# Substitutions in a minibinder against 5-formyltetrahydrofolate cyclo-ligase

The starting design is a 65-residue minibinder whose second and third helices, with the loop between them, rest against 5-formyltetrahydrofolate cyclo-ligase from unclassified Oscillospiraceae. All structures and outcomes here are computed, with each change judged by how a structure prediction model rates the interface rather than by experiment.

Target sequence, possibly one domain of the enzyme: MAAKKEIRQRLLAMRSACPKEERTRQSADIARQVLAHPAYHSCGTLFSYVPFRQEVDTWPVMRTALAEGKTVALPKVEGREMTFYRITGEADLAPGSFGILEPKESCPAIWPAAGDVMLLPGAAFDREGHRIGYGGGYYDRYLEQYPVPVKLGICFAFQLVDAIPAETFDQAADVVICPHTDHMREELQ

Starting binder: MDEFIKLVKKLNPEQVLELVEHAEKEYGYDFIPTSNPEDYKTQFEYFFDDIDELKEDGFIEKLLK

Modelled complex:
Amino acid sequence: MAAKKEIRQRLLAMRSACPKEERTRQSADIARQVLAHPAYHSCGTLFSYVPFRQEVDTWPVMRTALAEGKTVALPKVEGREMTFYRITGEADLAPGSFGILEPKESCPAIWPAAGDVMLLPGAAFDREGHRIGYGGGYYDRYLEQYPVPVKLGICFAFQLVDAIPAETFDQAADVVICPHTDHMREELQ
Amino acid sequence: MDEFIKLVKKLNPEQVLELVEHAEKEYGYDFIPTSNPEDYKTQFEYFFDDIDELKEDGFIEKLLK
Repeated sequence: MAAKKEIRQRLLAMRSACPKEERTRQSADIARQVLAHPAYHSCGTLFSYVPFRQEVDTWPVMRTALAEGKTVALPKVEGREMTFYRITGEADLAPGSFGILEPKESCPAIWPAAGDVMLLPGAAFDREGHRIGYGGGYYDRYLEQYPVPVKLGICFAFQLVDAIPAETFDQAADVVICPHTDHMREELQ
Repeated sequence: MDEFIKLVKKLNPEQVLELVEHAEKEYGYDFIPTSNPEDYKTQFEYFFDDIDELKEDGFIEKLLK
């Protein structure tokens, strides 16, 4: 098994080789799978994230959730802490520094409850749900303090790797959702 | 305090973004997006296990002049 550093370096090369159009196509595939998942259908609150740069585009899922009357919760980072805030639509977001959309100050904080679902981002996942998270450890610390009943790990095809070394503090996804296309799997050996 | 972190703390908002983009591009670090430059500085200070290459490549010194 490769160390997390070696996996991250390999994924850097693969990320650079993945065109924007392909990421858009894969995001649409992932969104269809999330919207079809039983945990999503039954959830009252979807804990998601605002996609940035080269992340999986979560907007199709979030727009559908809002249109269906579900609650959507989005994170805001402040120092070492991450807190989720309820939004009722895109008008509840405002750009902060660097053009990143964040919940407005008027949005109430919200915490996970029974039946809730989180879309869990990561730099990489394996088939068992292990992940390499973002460098800040925010999701790991949040989930240790505030468990979410179902964590759907979402990733592009190139982010699904054979094995990730487990570590004490890493929070795993319950299910990993990646694009269906079989030719993409052959490229990710 | 690490000498690199002392330099990070001196950066203005635009310089912080340049360092973040450099680290992402050259070394594959993934930062959690934030609207506050101080939160990126926190990510450098407390959360990355292996920044030796970034410390030694001279980029932050170039940003500071």

In the binder's loop, I32 nestles among target V77, Y134, Y138 and Y139, P33 lies against target F52 and I100, and S35 hydrogen-bonds to target S97 and E102. Binder L17, P37 and Y40 gather around target F98. Binder E24, D30 and D50 form salt bridges with target R53, R15 and K5, respectively.

Each round modifies the best design so far and is compared with it.

## Round 1: N to D at position 36

This substitution comes out behind in the prediction and is dropped. Binder N36, in the loop, has no stable target contact, and the variant cannot be placed reliably, so the contacts do not explain the setback.

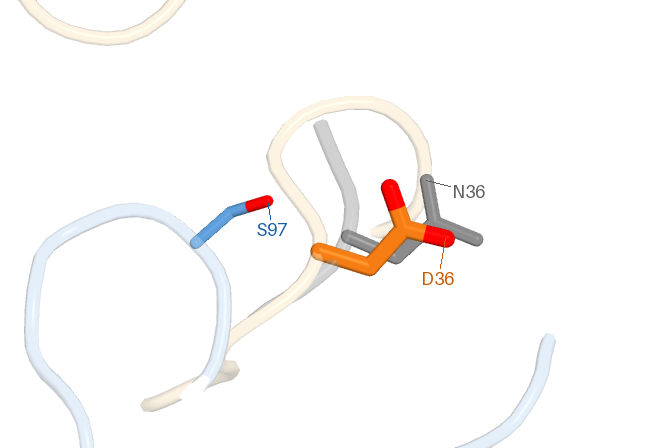
N to D at position 36 near target S97, overlaid on the earlier pose, with the old side chain gray, the new one orange and target residues blue. Each close-up shows one of several predicted models, with close polar atoms joined by dashes; only those that persist from model to model count as bonds in the text.

## Round 2: P to D at position 33

The variant is expected to be a weaker binder, so proline stays. Its ring rests on target F52 and I100, whereas the aspartate version finds no dependable pose. A charge probably suits this nonpolar patch poorly, and the loop may miss proline's rigidity.

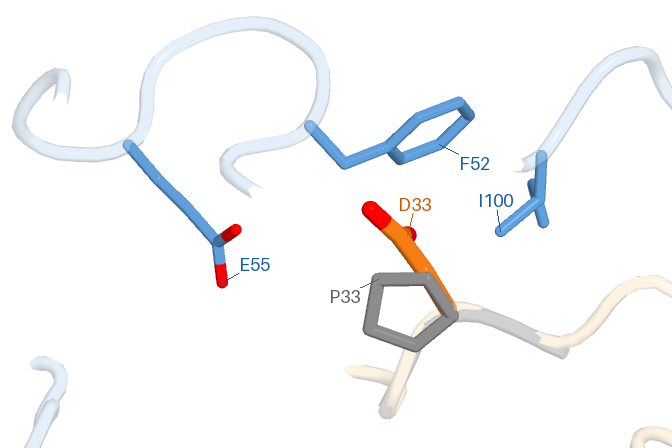
P to D at position 33, overlaid on the earlier pose, with target F52, E55 and I100.

## Round 3: E to R at position 21, D to E at 30, Q to N at 43, E to S at 53

Together these come out behind in the prediction and are discarded. Beforehand, binder D30 pairs with target R15 and binder Q43 leans on target Y138, while both glutamates only graze the target. The variant's placement is uncertain, and no single substitution can be blamed.

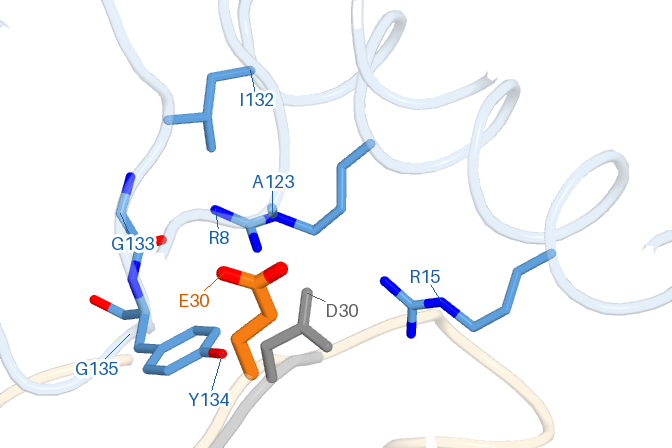
D to E at position 30, overlaid on the earlier pose, with target residues including R15, Y134 and G135.

## Round 4: D to H at position 39

Histidine is expected to make a weaker binder and is not kept. Binder D39, in the third helix, touches target V77 and E78 and hydrogen-bonds to the backbone of G79. A bulkier ring may disturb that fit, though the variant docks too uncertainly to tell.

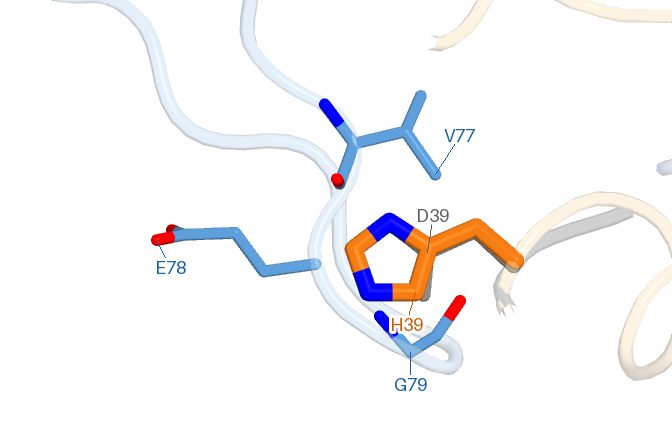
D to H at position 39, with target V77, E78 and G79.

## Round 5: Y to L at position 46

Leucine comes out ahead in the prediction, giving a new best design so far. Binder Y46 has no lasting contact, but L46 reaches target R80, G136 and Y138, and binder T42 now meets target G79. The smaller side chain seems to let the third helix settle against the target.

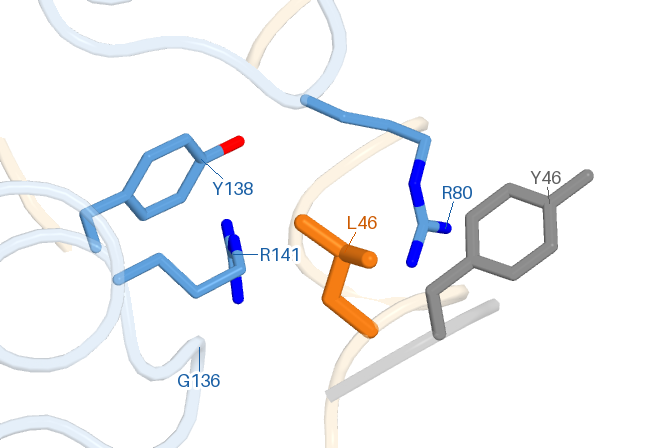
Y to L at position 46, with target R80, G136, Y138 and R141.

## Round 6: T to E at position 42, Q to E at 43

This pair falls far behind in the prediction and is set aside. Binder T42 had rested on target G79 and R80, and binder Q43 on target Y138; now no reliable pose emerges. Despite the nearby arginine, burying added negative charge here may be costly.

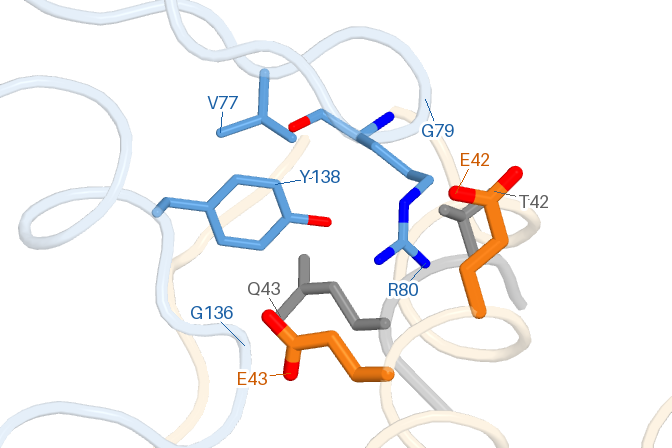
T to E at position 42 and Q to E at 43, with target residues including G79, R80 and Y138.

## Round 7: I to M at position 32

With methionine, the design is expected to be a stronger binder, and the substitution is kept. Binder M32 retains isoleucine's contacts with target V77, Y134, Y138 and Y139 and also reaches M82. Its longer, flexible chain plausibly fills this hydrophobic pocket better, even though binder D30 loses its salt bridge to target R15.

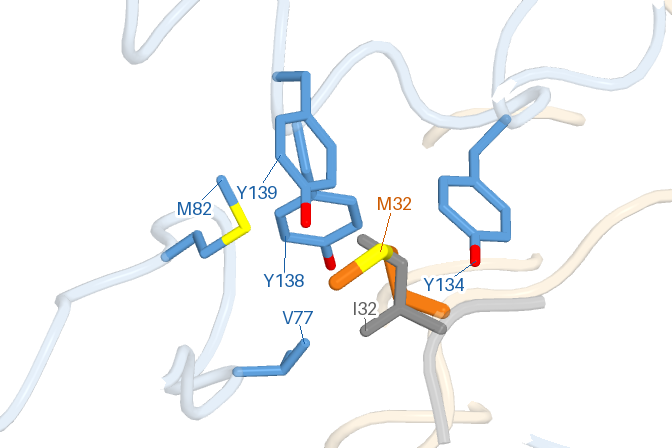
I to M at position 32, with target V77, M82, Y134, Y138 and Y139.

## Round 8: P to F at position 33

The prediction puts phenylalanine behind, so proline again remains. Binder F33 still covers target F52 and I100 and adds E102, but binder M32 loses target M82 and binder P37 loses target F98. Since aspartate also fares worse, proline's shaping of the loop may matter beyond its hydrophobicity.

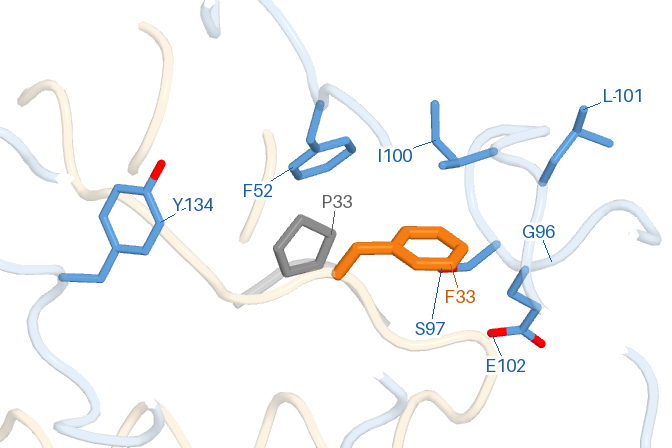
P to F at position 33, with target residues including F52, I100 and E102.

## Round 9: D to F at position 30, D to E at 50

The result is expected to be a stronger binder, and both substitutions carry forward. Binder F30 gives up aspartate's backbone hydrogen bond to target G135 but spreads across target F52, E55 and Y134. Binder E50 keeps a backbone hydrogen bond to target K5 and adds a salt bridge with R8. Elsewhere, binder E53 gains a hydrogen bond to target Q9, while binder M32 leaves target M82. Aromatic packing, the longer acid or both could be responsible.

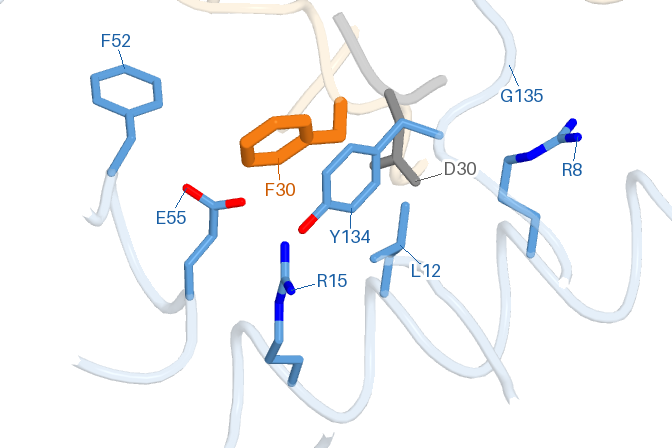
D to F at position 30, with target residues including F52, E55 and Y134.

## Round 10: M to A at position 32, D to P at 39, E to D at 50, E to N at 53

This combination comes out behind in the prediction and is dropped. Binder A32 touches target Y134 and Y138 but loses V77 and Y139, and binder P39 cannot hydrogen-bond to target G79. Binder D50 and N53 give up salt bridges with target R8 and K5, respectively. These losses apparently outweigh gains such as a bridge from binder E21 to target R53.

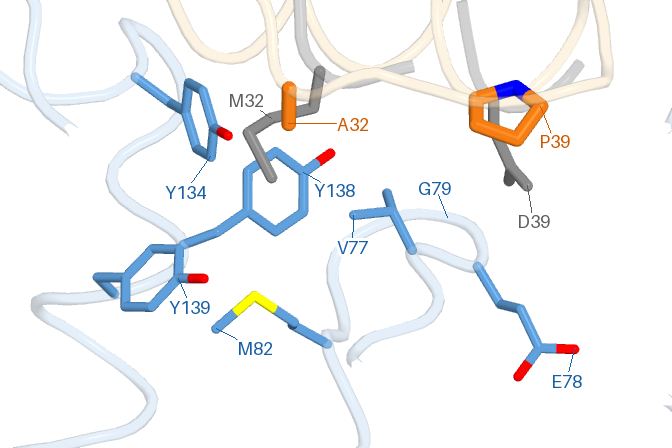
M to A at position 32 and D to P at 39, with target residues including V77, G79 and Y139.

## Round 11: L to E at position 17, Y to F at 29, T to I at 42, F to M at 47

These come out ahead in the prediction and join the best design so far. Binder E17 still meets target F98, binder F29 target Q9, and binder I42 target G79 and R80. Binder M47 keeps target G135 and G136 but loses Y134, while binder T34 picks up target V77. Isoleucine may suit the nonpolar stem of the arginine, but such similar contacts leave the gain largely unexplained.

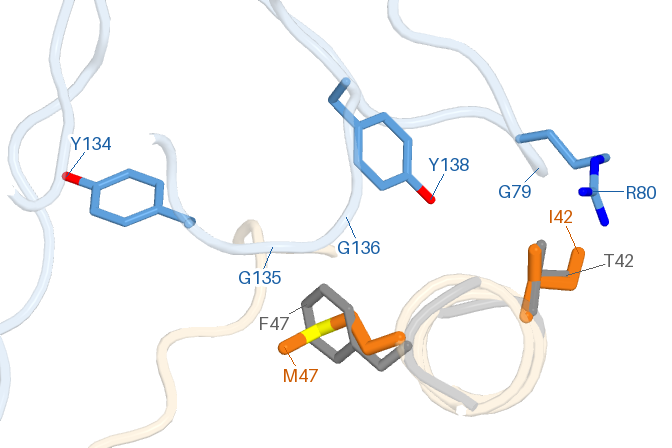
T to I at position 42 and F to M at 47, with target G79, R80, Y134, G135, G136 and Y138.

## Round 12: E to Y at position 17, Y to L at 40, I to H at 42, M to F at 47

A much weaker binder is expected, and none of these is retained. Binder Y17 adds target I100, and binder H42 keeps isoleucine's partners. However, binder L40 loses target F98, binder F47 loses target G136, and binder T34 and D39 both leave target V77. Rigid rings at 42 and 47 might seat the helix less well.

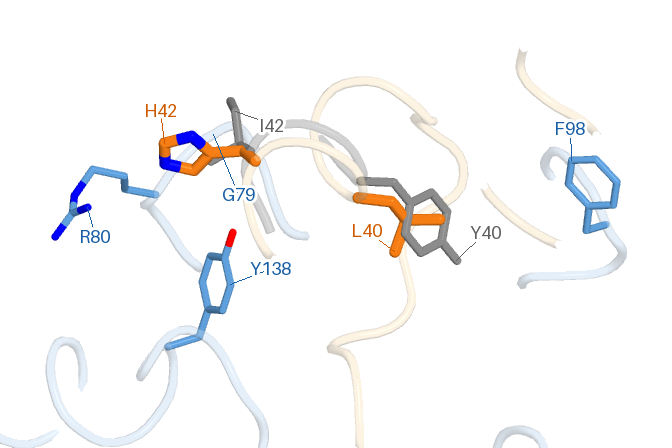
I to H at position 42 and Y to L at 40, with target G79, R80, F98 and Y138.

## Round 13: E to T at position 24, P to L at 37, M to L at 47, E to S at 50

The prediction leaves this set far behind, so it is discarded. Binder T24 and S50, short and uncharged, lose the salt bridges to target R53 and R8, a likely part of the cost. Binder L37 stays on target F98, but binder L47 loses target G136 and binder I42 slips off target R80.

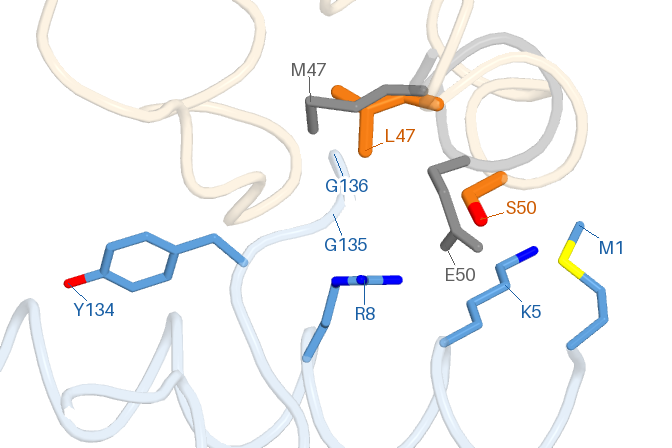
M to L at position 47 and E to S at 50, with target residues including K5, R8, G135 and G136.

## Round 14: K to E at positions 6 and 9, Y to M at 40, K to Q at 65

This variant is expected to be a stronger binder and becomes the best design so far. Binder positions 6, 9 and 65 have no stable target contact before or after. Binder M40 loses target F98, suggesting that this contact is dispensable, while binder F30 gains target R53. The contacts offer little explanation, though a more negative binder may complement the site's lysine and arginines.

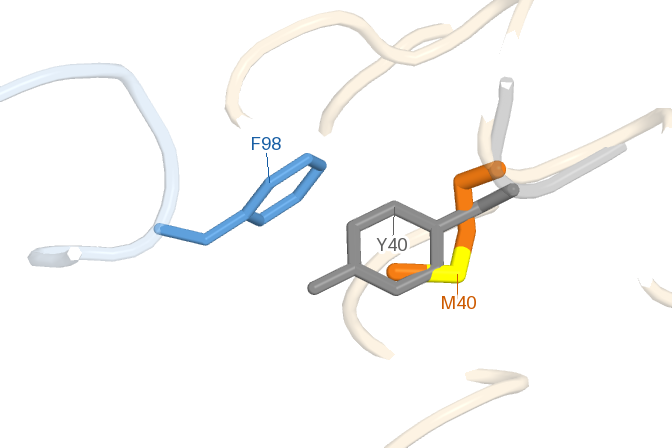
Y to M at position 40, with target F98.

## Round 15: E to F at position 17, T to W at 34, S to Y at 35, L to Q at 46

The group comes out far behind in the prediction and is not adopted. Binder F17 stays on target F98, and binder W34 moves there from target V77. Binder Y35 keeps a backbone hydrogen bond to target S97 but loses serine's bonds to E102. Binder Q46 trades packing against target R141 for a hydrogen bond. The large rings may crowd the loop, although no substitution is tested alone.

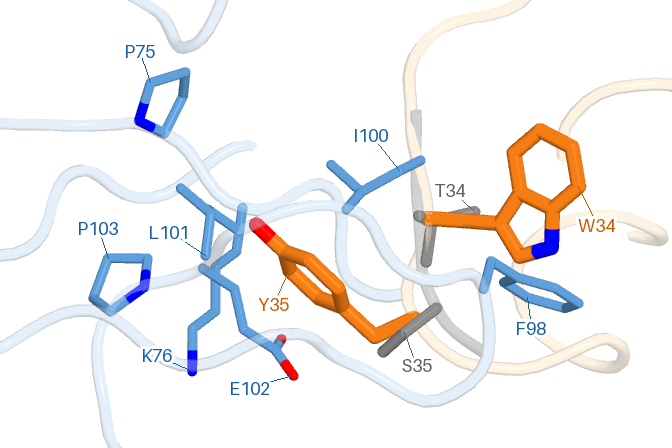
S to Y at position 35 and T to W at 34, with target residues including K76, F98 and E102.

## Round 16: E to D at position 17, E to M at 50

The pair is expected to give a weaker binder, and both glutamates stay. Binder D17 still touches target F98, but binder M50 lies against target G135, losing the hydrogen bond to K5 and the salt bridge with R8. Binder F30 also leaves target F52 and R53. Losing the charge at 50 is a plausible cause.

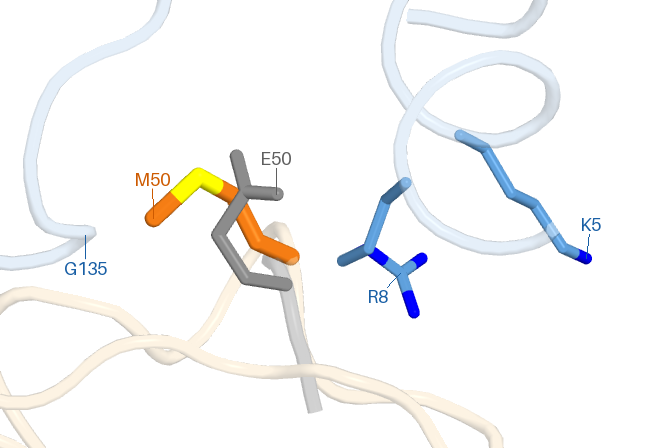
E to M at position 50, with target K5, R8 and G135.

## What this target wants from a binder

The best design overall is that of round 14, combining the substitutions from rounds 5, 7, 9, 11 and 14. It has a confidently modelled interface and is expected to be a much stronger binder than the start.

Final binder: MDEFIELVEKLNPEQVEELVEHAEKEYGFFFMPTSNPEDMKIQFELMFDEIDELKEDGFIEKLLQ

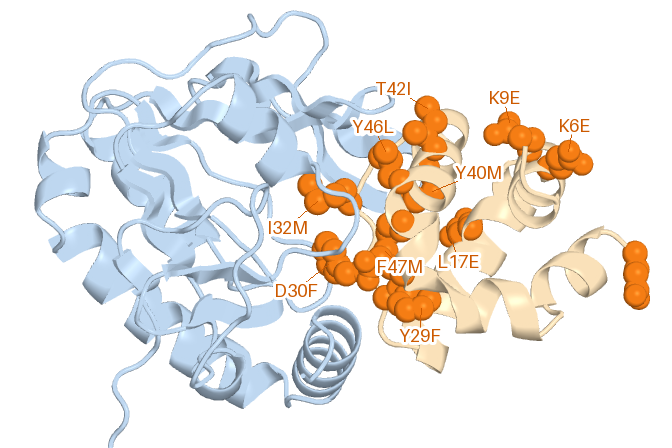
The final complex, with the target pale blue, the binder pale orange and side chains that differ from the start as orange spheres.

The predictions favor a hydrophobic binder loop, with methionine at 32 against target V77, Y138 and Y139, and proline at 33 on target F52 and I100. Along the third helix, they favor aspartate at 39 for the backbone of target G79 and leucine at 46 against target R80, Y138 and R141.

Other preferences are less certain because they rest on grouped substitutions. These include phenylalanine at 30 over target F52 and Y134, serine at 35 bonding to target E102, isoleucine at 42 beside target R80, and glutamine at 43 on target Y138. Around the edge, acids at binder 24, 50, 52 and 53 meet target R53, R8 and K5.

The predictions argue against replacing binder P33 or D39, adding aspartate at 36, or putting glutamates at both 42 and 43. They also disfavor combinations that shrink binder M32, put large rings at 34 and 35, or remove the acids facing the target's basic residues.